Designing a minibinder for a heavy metal-associated domain

How does a small helical protein hold a surface where acidic side chains and exposed backbone lie beside a methionine-rich loop? Polar groups need new partners when they lose their water, while nonpolar ones need a close fit. The target posing this problem is a heavy metal-associated domain protein from Eubacteriales.

Target sequence: MEKTMKIEGMMCGHCEATVKKTLEAIDGVSAAKVSHEEDKAIVMLSKEVSDKTLKNAVEEKDYKVLEIQ

Starting binder, 77 residues: SPRRDLRLALRLTFDYLRARGLASEEQLEEIYRAIMRNPSFQRLMVWRYRRAVRAGSREALEEMAERLGEPLLAYLQ

A model of the two together, with the target as the first chain:
Amino acid sequence: MEKTMKIEGMMCGHCEATVKKTLEAIDGVSAAKVSHEEDKAIVMLSKEVSDKTLKNAVEEKDYKVLEIQ
Amino acid sequence: SPRRDLRLALRLTFDYLRARGLASEEQLEEIYRAIMRNPSFQRLMVWRYRRAVRAGSREALEEMAERLGEPLLAYLQ
Repeated sequence: MEKTMKIEGMMCGHCEATVKKTLEAIDGVSAAKVSHEEDKAIVMLSKEVSDKTLKNAVEEKDYKVLEIQ
Repeated sequence: SPRRDLRLALRLTFDYLRARGLASEEQLEEIYRAIMRNPSFQRLMVWRYRRAVRAGSREALEEMAERLGEPLLAYLQ
């Protein structure tokens, strides 16, 4: 099960690493693939995790979530 | 206005980096050019600035500058 997050403001690999680490720390997230060039994170889920939980985690690290698909 | 807010966010962030000796003037010029080529990061700077202003304290503005500085310093690496 995957979700795609559109994330504003990532500039480099450091931004990607921060978002990846943040998402992978959430219970039920097995992996995250983050690209600053595409303004996206692909989130692989082992169980259901709400969009609100994903958004809140990323925005707590000061990156803006535009949408989750 | 978004242009005014971006200018203020840039000023506060660069003043922070300069005051802490974290970036030379040449490095600040490089960072500025990178930001100007990145509309997504510019919009993030405005968004964070507006959140800091809404919080209504000098400490919130200082924290904003410090946190915006982190990815910019990493960019130089």

All structures and binding outcomes here are computed, and none is measured. Each step mutates the reference, the best design so far, and its mutations carry forward only if the variant becomes the new reference. Target residues are labelled as such; all others are the binder's.

Step 1. Problem: E70, on helix 4, grazes target H14. Is predicted binding better after E70M, or not? Solution: Not. It's worse. M70 finds no lasting partner, so the mutation may simply exchange a well-hydrated charge for an exposed nonpolar group.

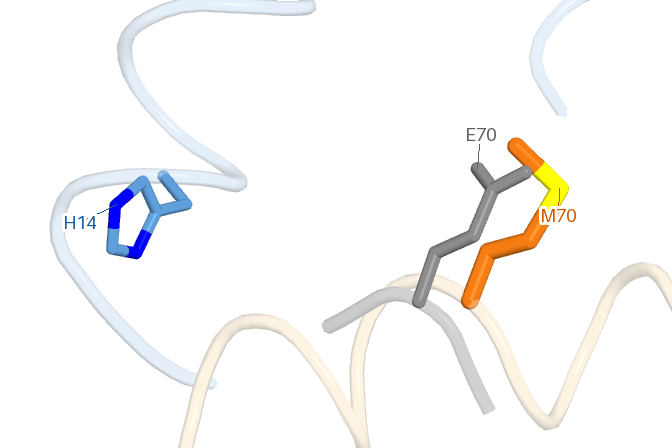
E70M near target H14, with the old side chain gray, the new one orange and target residues blue. The close-ups each come from a single predicted structure, whose polar contacts are dashed; the description keeps to bonds found in a majority of the models.

Step 2. Problem: On helix 3, L44 rests against target G9 and Y63, and R51 forms a salt bridge with target D62. May I ask whether L44Q with R51L is bad news for binding? Solution: Yes, the prediction is very bad news. No reliable binding arrangement emerges. Leucine cannot keep the salt bridge, although either mutation could be responsible.

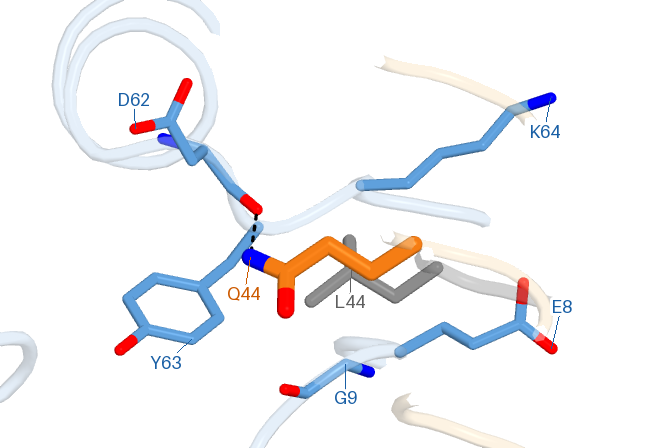
L44Q with target E8, G9, D62, Y63 and K64.

Step 3. Problem: R48, on helix 3, lies against target loop residue D62 and hydrogen-bonds to its backbone. Is predicted binding diminished in the R48N variant? Solution: No; it is enhanced, and this becomes the reference. N48 keeps both contacts, while R51 gains a hydrogen bond to the backbone of target E59. The shorter amide probably does the same job with less flexibility to lose.

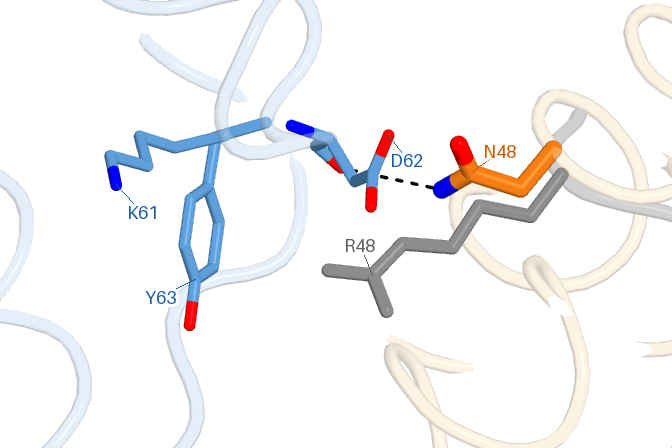
R48N with target K61, D62 and Y63.

Step 4. Problem: R43 on helix 3 and R67 on helix 4 lie against target E8 and D62, respectively, forming salt bridges. R67 also hydrogen-bonds to the backbone of target E60. Do R43V and R67E make this a better binder? Solution: No, a far worse one in the prediction, with no dependable placement. Removing two positive charges and adding a negative one probably suits this acidic surface poorly.

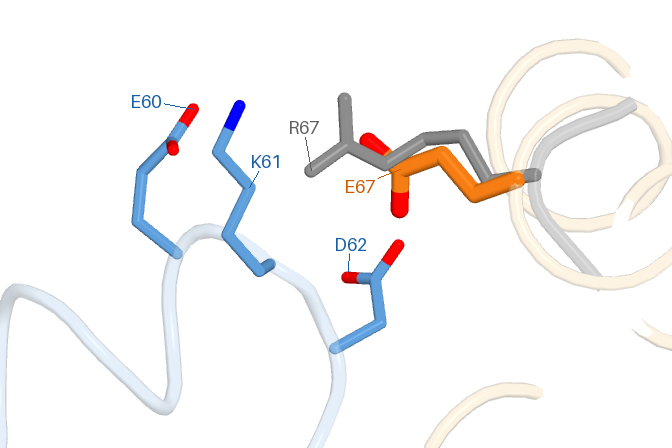
R67E laid onto the earlier design's pose, with target E60, K61 and D62.

Step 5. Problem: P71, on helix 4, lightly brushes target M11, H14, C15 and Y63. Is predicted binding better after P71D, or not? Solution: Not. It's far worse. D71 hydrogen-bonds to target Y63, but R67 loses its close fit against target D62. One hydrogen bond may not repay the cost of stripping water from a carboxylate.

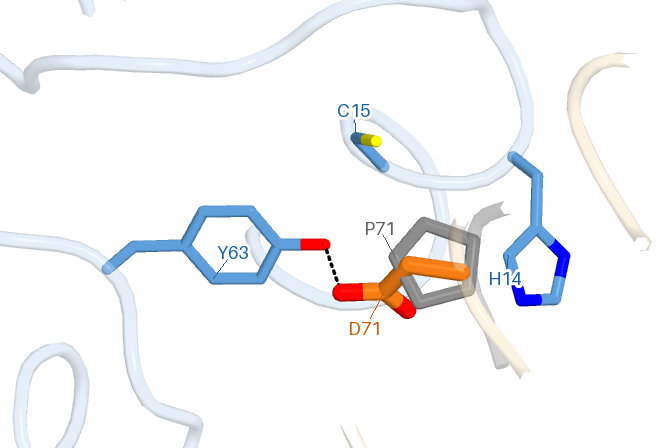
P71D with target H14, C15 and Y63.

Step 6. Problem: A34, on helix 2, has no regular target contact, while L44 sits against target G9 and Y63. May I ask whether A34G with L44N is bad news for binding? Solution: No, the prediction is good news, and both enter the reference. G34 just reaches target M11. N44 fits against target E8 and G9 and hydrogen-bonds to the backbone of target D62 and K64. Those bonds plausibly help, though neither mutation is tested alone.

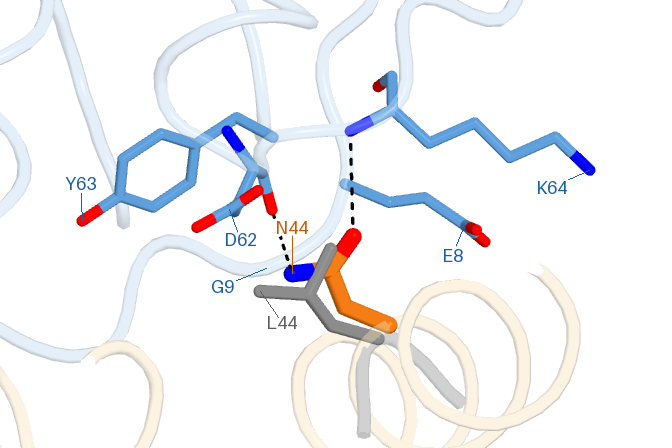
L44N with target E8, G9, D62, Y63 and K64.

Step 7. Problem: R51 and R67 both pair with the charge of target D62, and R51 also bonds to the backbone of target E59. Is predicted binding diminished in the variant with R51D and R67N? Solution: Yes, greatly diminished. The binder's position becomes uncertain, probably because target D62 loses both positive partners and faces another carboxylate.

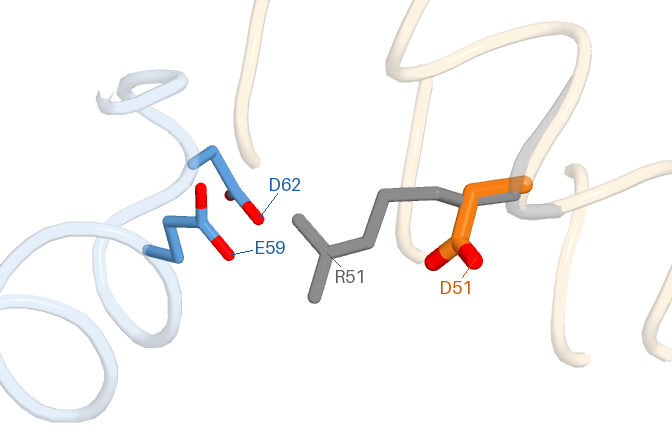
R51D laid onto the earlier design's pose, with target E59 and D62.

Step 8. Problem: In the current reference, P71 skims target C12, H14, C15 and Y63. Does P71D make this version a better binder? Solution: No, it is predicted to be far worse. D71 again hydrogen-bonds to target Y63, and now L72 loses its hold on target M11. The same outcome in two backgrounds suggests that aspartate itself is unsuitable here.

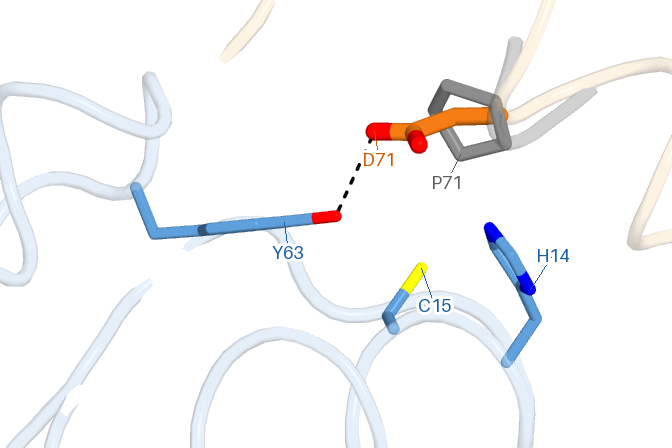
P71D beside target H14, C15 and Y63.

Step 9. Problem: I31, on helix 2, grazes target M11, while N48 contacts target D62 and bonds to its backbone. Is predicted binding better after I31T and N48D, or not? Solution: Not. It's much worse, with no convincing complex. Aspartate lacks asparagine's side-chain hydrogen-bond donor and may repel target D62, while threonine could also loosen the binder's fold.

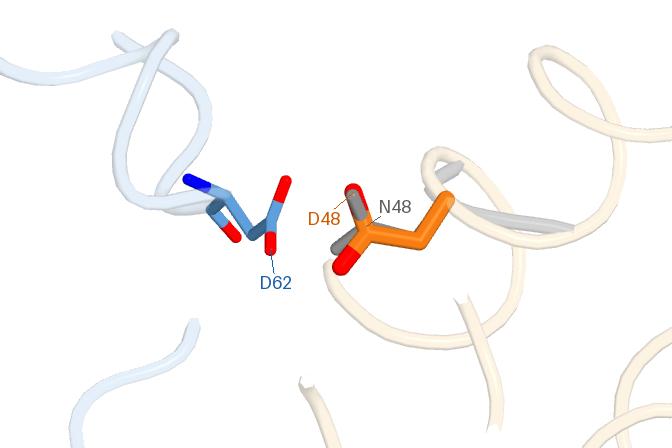
N48D laid onto the earlier design's pose, with target D62.

Step 10. Problem: F41, on helix 3, covers target G9 and M11, and R43 forms a salt bridge with target E8. May I ask whether F41W with R43K is bad news for binding? Solution: Yes, very bad news, as modelled. W41 retains only target M11, and K43 touches target E8 without the bridge. N44 loses target E8 and its bond to target K64, and L72 loses target M11. Extra ring bulk, the missing bridge or both may unsettle the interface.

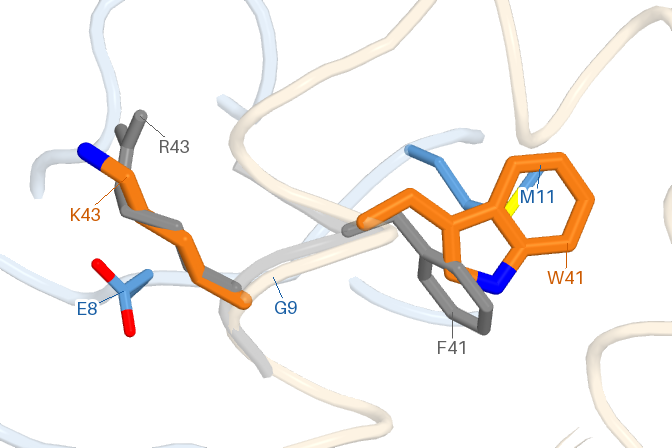
F41W and R43K with target E8, G9 and M11.

Step 11. Problem: W47, on helix 3, spans target E59, D62, Y63 and K64, beside N48's bond to the target backbone. Is predicted binding diminished in the variant with W47I and N48L? Solution: Yes, severely, and no clear binding mode remains. Isoleucine offers less surface than tryptophan and leucine's side chain cannot hydrogen-bond, so both may contribute.

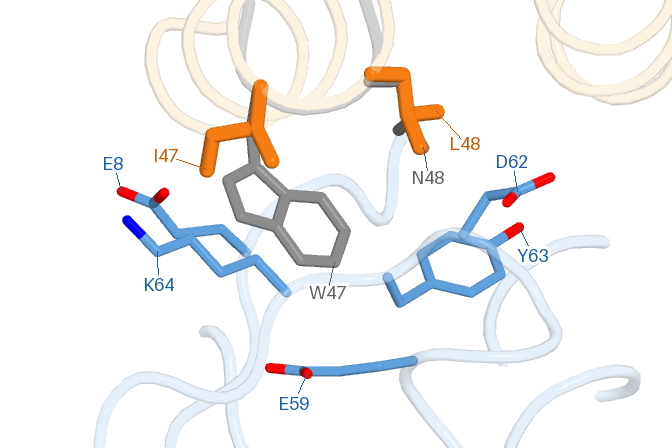
W47I and N48L laid onto the earlier design's pose, with target E8, E59, D62, Y63 and K64.

Step 12. Problem: F41 and helix 4's Y75 both press against target M11, and F41 also meets target G9. Do F41L and Y75K make this a better binder? Solution: No, the prediction is a much worse one, without a trustworthy placement. Methionine sits well against aromatic rings, and removing two probably dismantles its cradle.

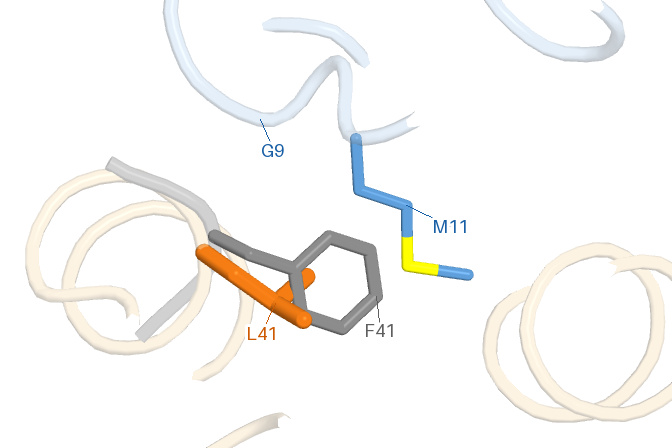
F41L with target G9 and M11.

Step 13. Problem: On helix 4, R67 forms a salt bridge with target D62, and A74 nestles against target H14. Is predicted binding better after R67L and A74S, or not? Solution: Not. It's far worse, and the binder cannot be reliably placed. The cause could be the lost charge pair, a polar hydroxyl at a snug contact, or both.

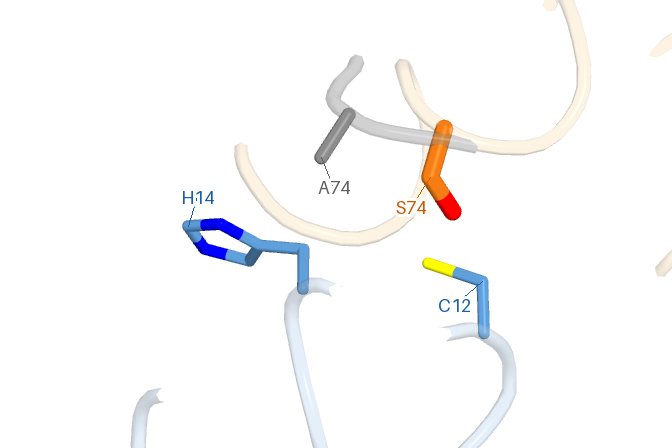
A74S laid onto the earlier design's pose, with target C12 and H14.

Step 14. Problem: I31 brushes target M11, and W47 lies across target E59, D62, Y63 and K64. May I ask whether I31A with W47F is bad news for binding? Solution: Yes, the computed news is very bad, with no well-defined complex. A smaller aromatic ring may not replace tryptophan, though alanine could also leave a cavity in the binder.

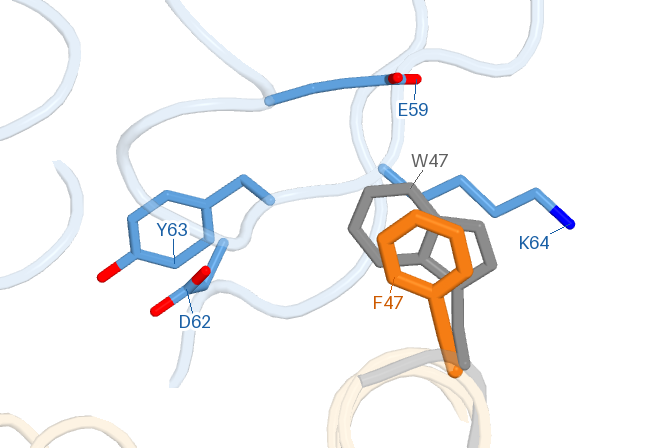
W47F with target E59, D62, Y63 and K64.

Step 15. Problem: R43 pairs with the charge of target E8, while P71 faintly contacts target C12, H14, C15 and Y63. Is predicted binding diminished in the variant with R43S and P71M? Solution: Yes, greatly diminished. S43 hydrogen-bonds to target E8 and M71 leans on target Y63, but L72 loses target M11. The new contacts apparently cannot compensate for that loss and the missing salt bridge.

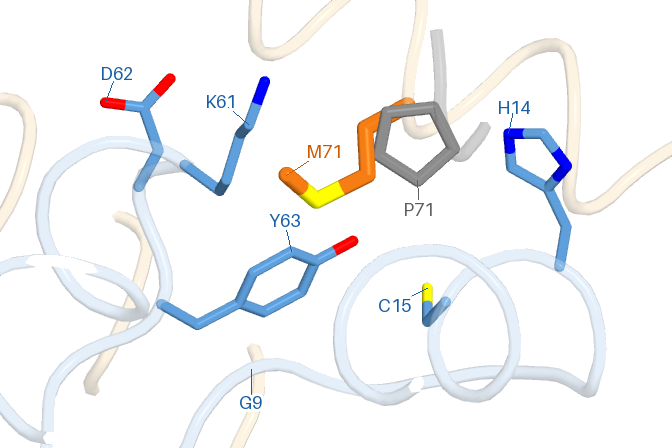
P71M with target G9, H14, C15, K61, D62 and Y63.

Step 16. Problem: Neither E63 nor L68, both on helix 4, consistently touches the target. Do E63H and L68M make this a better binder? Solution: Yes, they are predicted to, and both join the reference. Neither H63 nor M68 makes a lasting target contact, so contacts do not explain the gain. Reduced negative charge or altered internal packing are only possibilities.

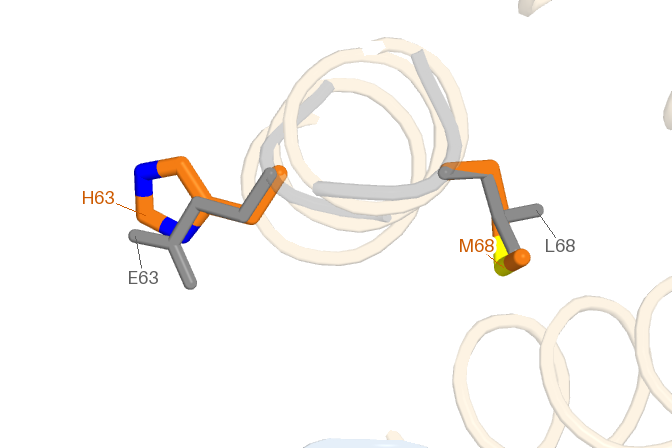
L68M and E63H, with no target residue close enough to be drawn.

Step 17. Problem: I35, on helix 2, only just reaches target M11. Is predicted binding better after I35M, or not? Solution: Not. It's much worse. M35 has no stable target contact, and W47 no longer rests on target Y63. The branched isoleucine may help hold the binding helices in position.

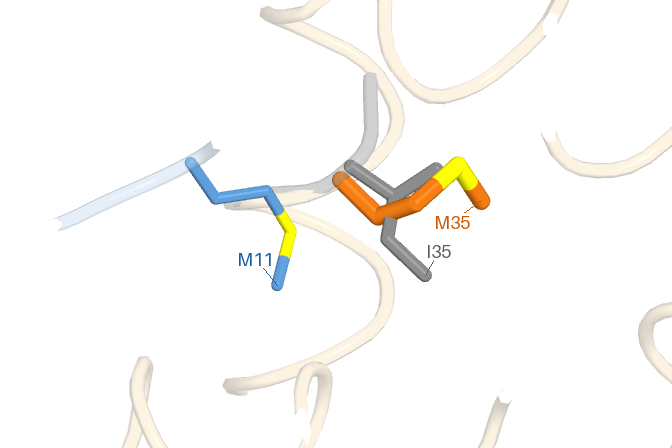
I35M with target M11.

Step 18. Problem: On helix 4, E70 grazes target H14 and L72 fits against target M11. May I ask whether E70T with L72A is bad news for binding? Solution: Yes, it is predicted to be very bad news. T70 still grazes target H14, but A72 loses target M11. The lost nonpolar contact seems the likelier cause, although this step does not isolate it.

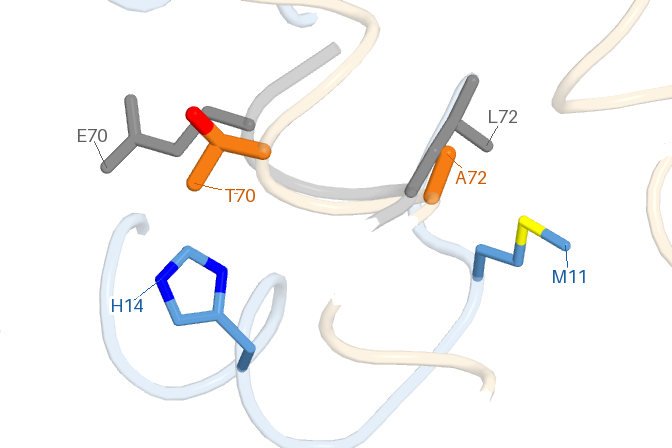
E70T and L72A with target M11 and H14.

Step 19. Problem: R43 forms its salt bridge with target E8, and N48 touches target D62 and bonds to its backbone. Is predicted binding diminished in the variant with R43K and N48H? Solution: Yes, sharply. H48 keeps both contacts, and N38 gains a touch on target M11 and a hydrogen bond to the backbone of target M10. However, K43 meets target E8 without a bridge, N44 loses target E8 and its bond to target K64, and W47 loses target E59. The same K43 and N44 losses in step 10 point to lysine, without proving it responsible.

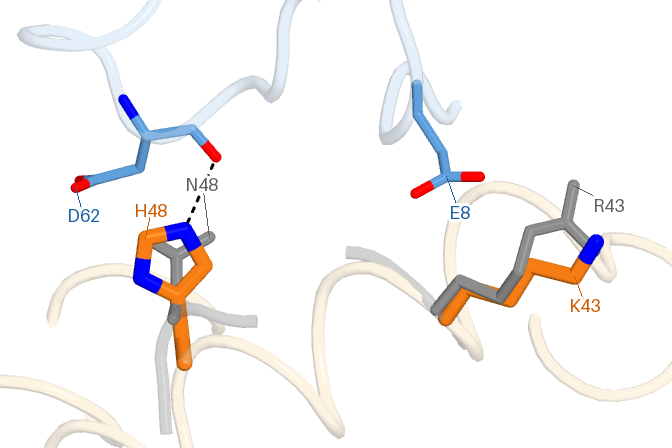
N48H and R43K with target E8 and D62.

The best design is the reference from step 16. It carries A34G, L44N, R48N, E63H and L68M, and is predicted to bind far better than the start, with a confidently modelled interface.

Final sequence: SPRRDLRLALRLTFDYLRARGLASEEQLEEIYRGIMRNPSFQRNMVWNYRRAVRAGSREALEHMAERMGEPLLAYLQ

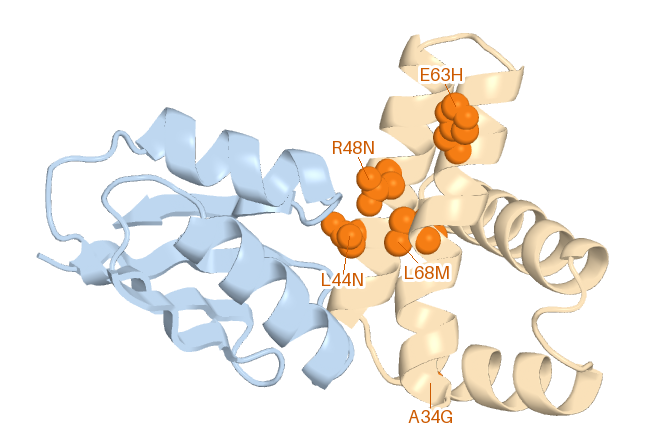
The whole final complex, with the target pale blue, the binder pale orange and side chains that differ from the start as orange spheres.

What does this target want from a binder? The predictions favor arginines opposite its acids: R43 for target E8, and R51 and R67 for target D62. They favor short amides at 44 and 48 to bond with its exposed backbone, with a broad tryptophan at 47 alongside. Around target M11, they favor the aromatic and nonpolar cradle of F41, L72 and Y75. Small residues complete the interface: A74 against target H14, and the untested S40 bonding to the backbone of target G9.

The predictions argue against aspartate at 71 and methionine at 35 or 70, each tested alone. Paired mutations, which are harder to interpret, also argue against acids facing target D62, lysine in place of R43, and shrinking W47 or the residues around target M11. Throughout, a new hydrogen bond or contact has to be weighed against what the rest of the modelled interface gives up.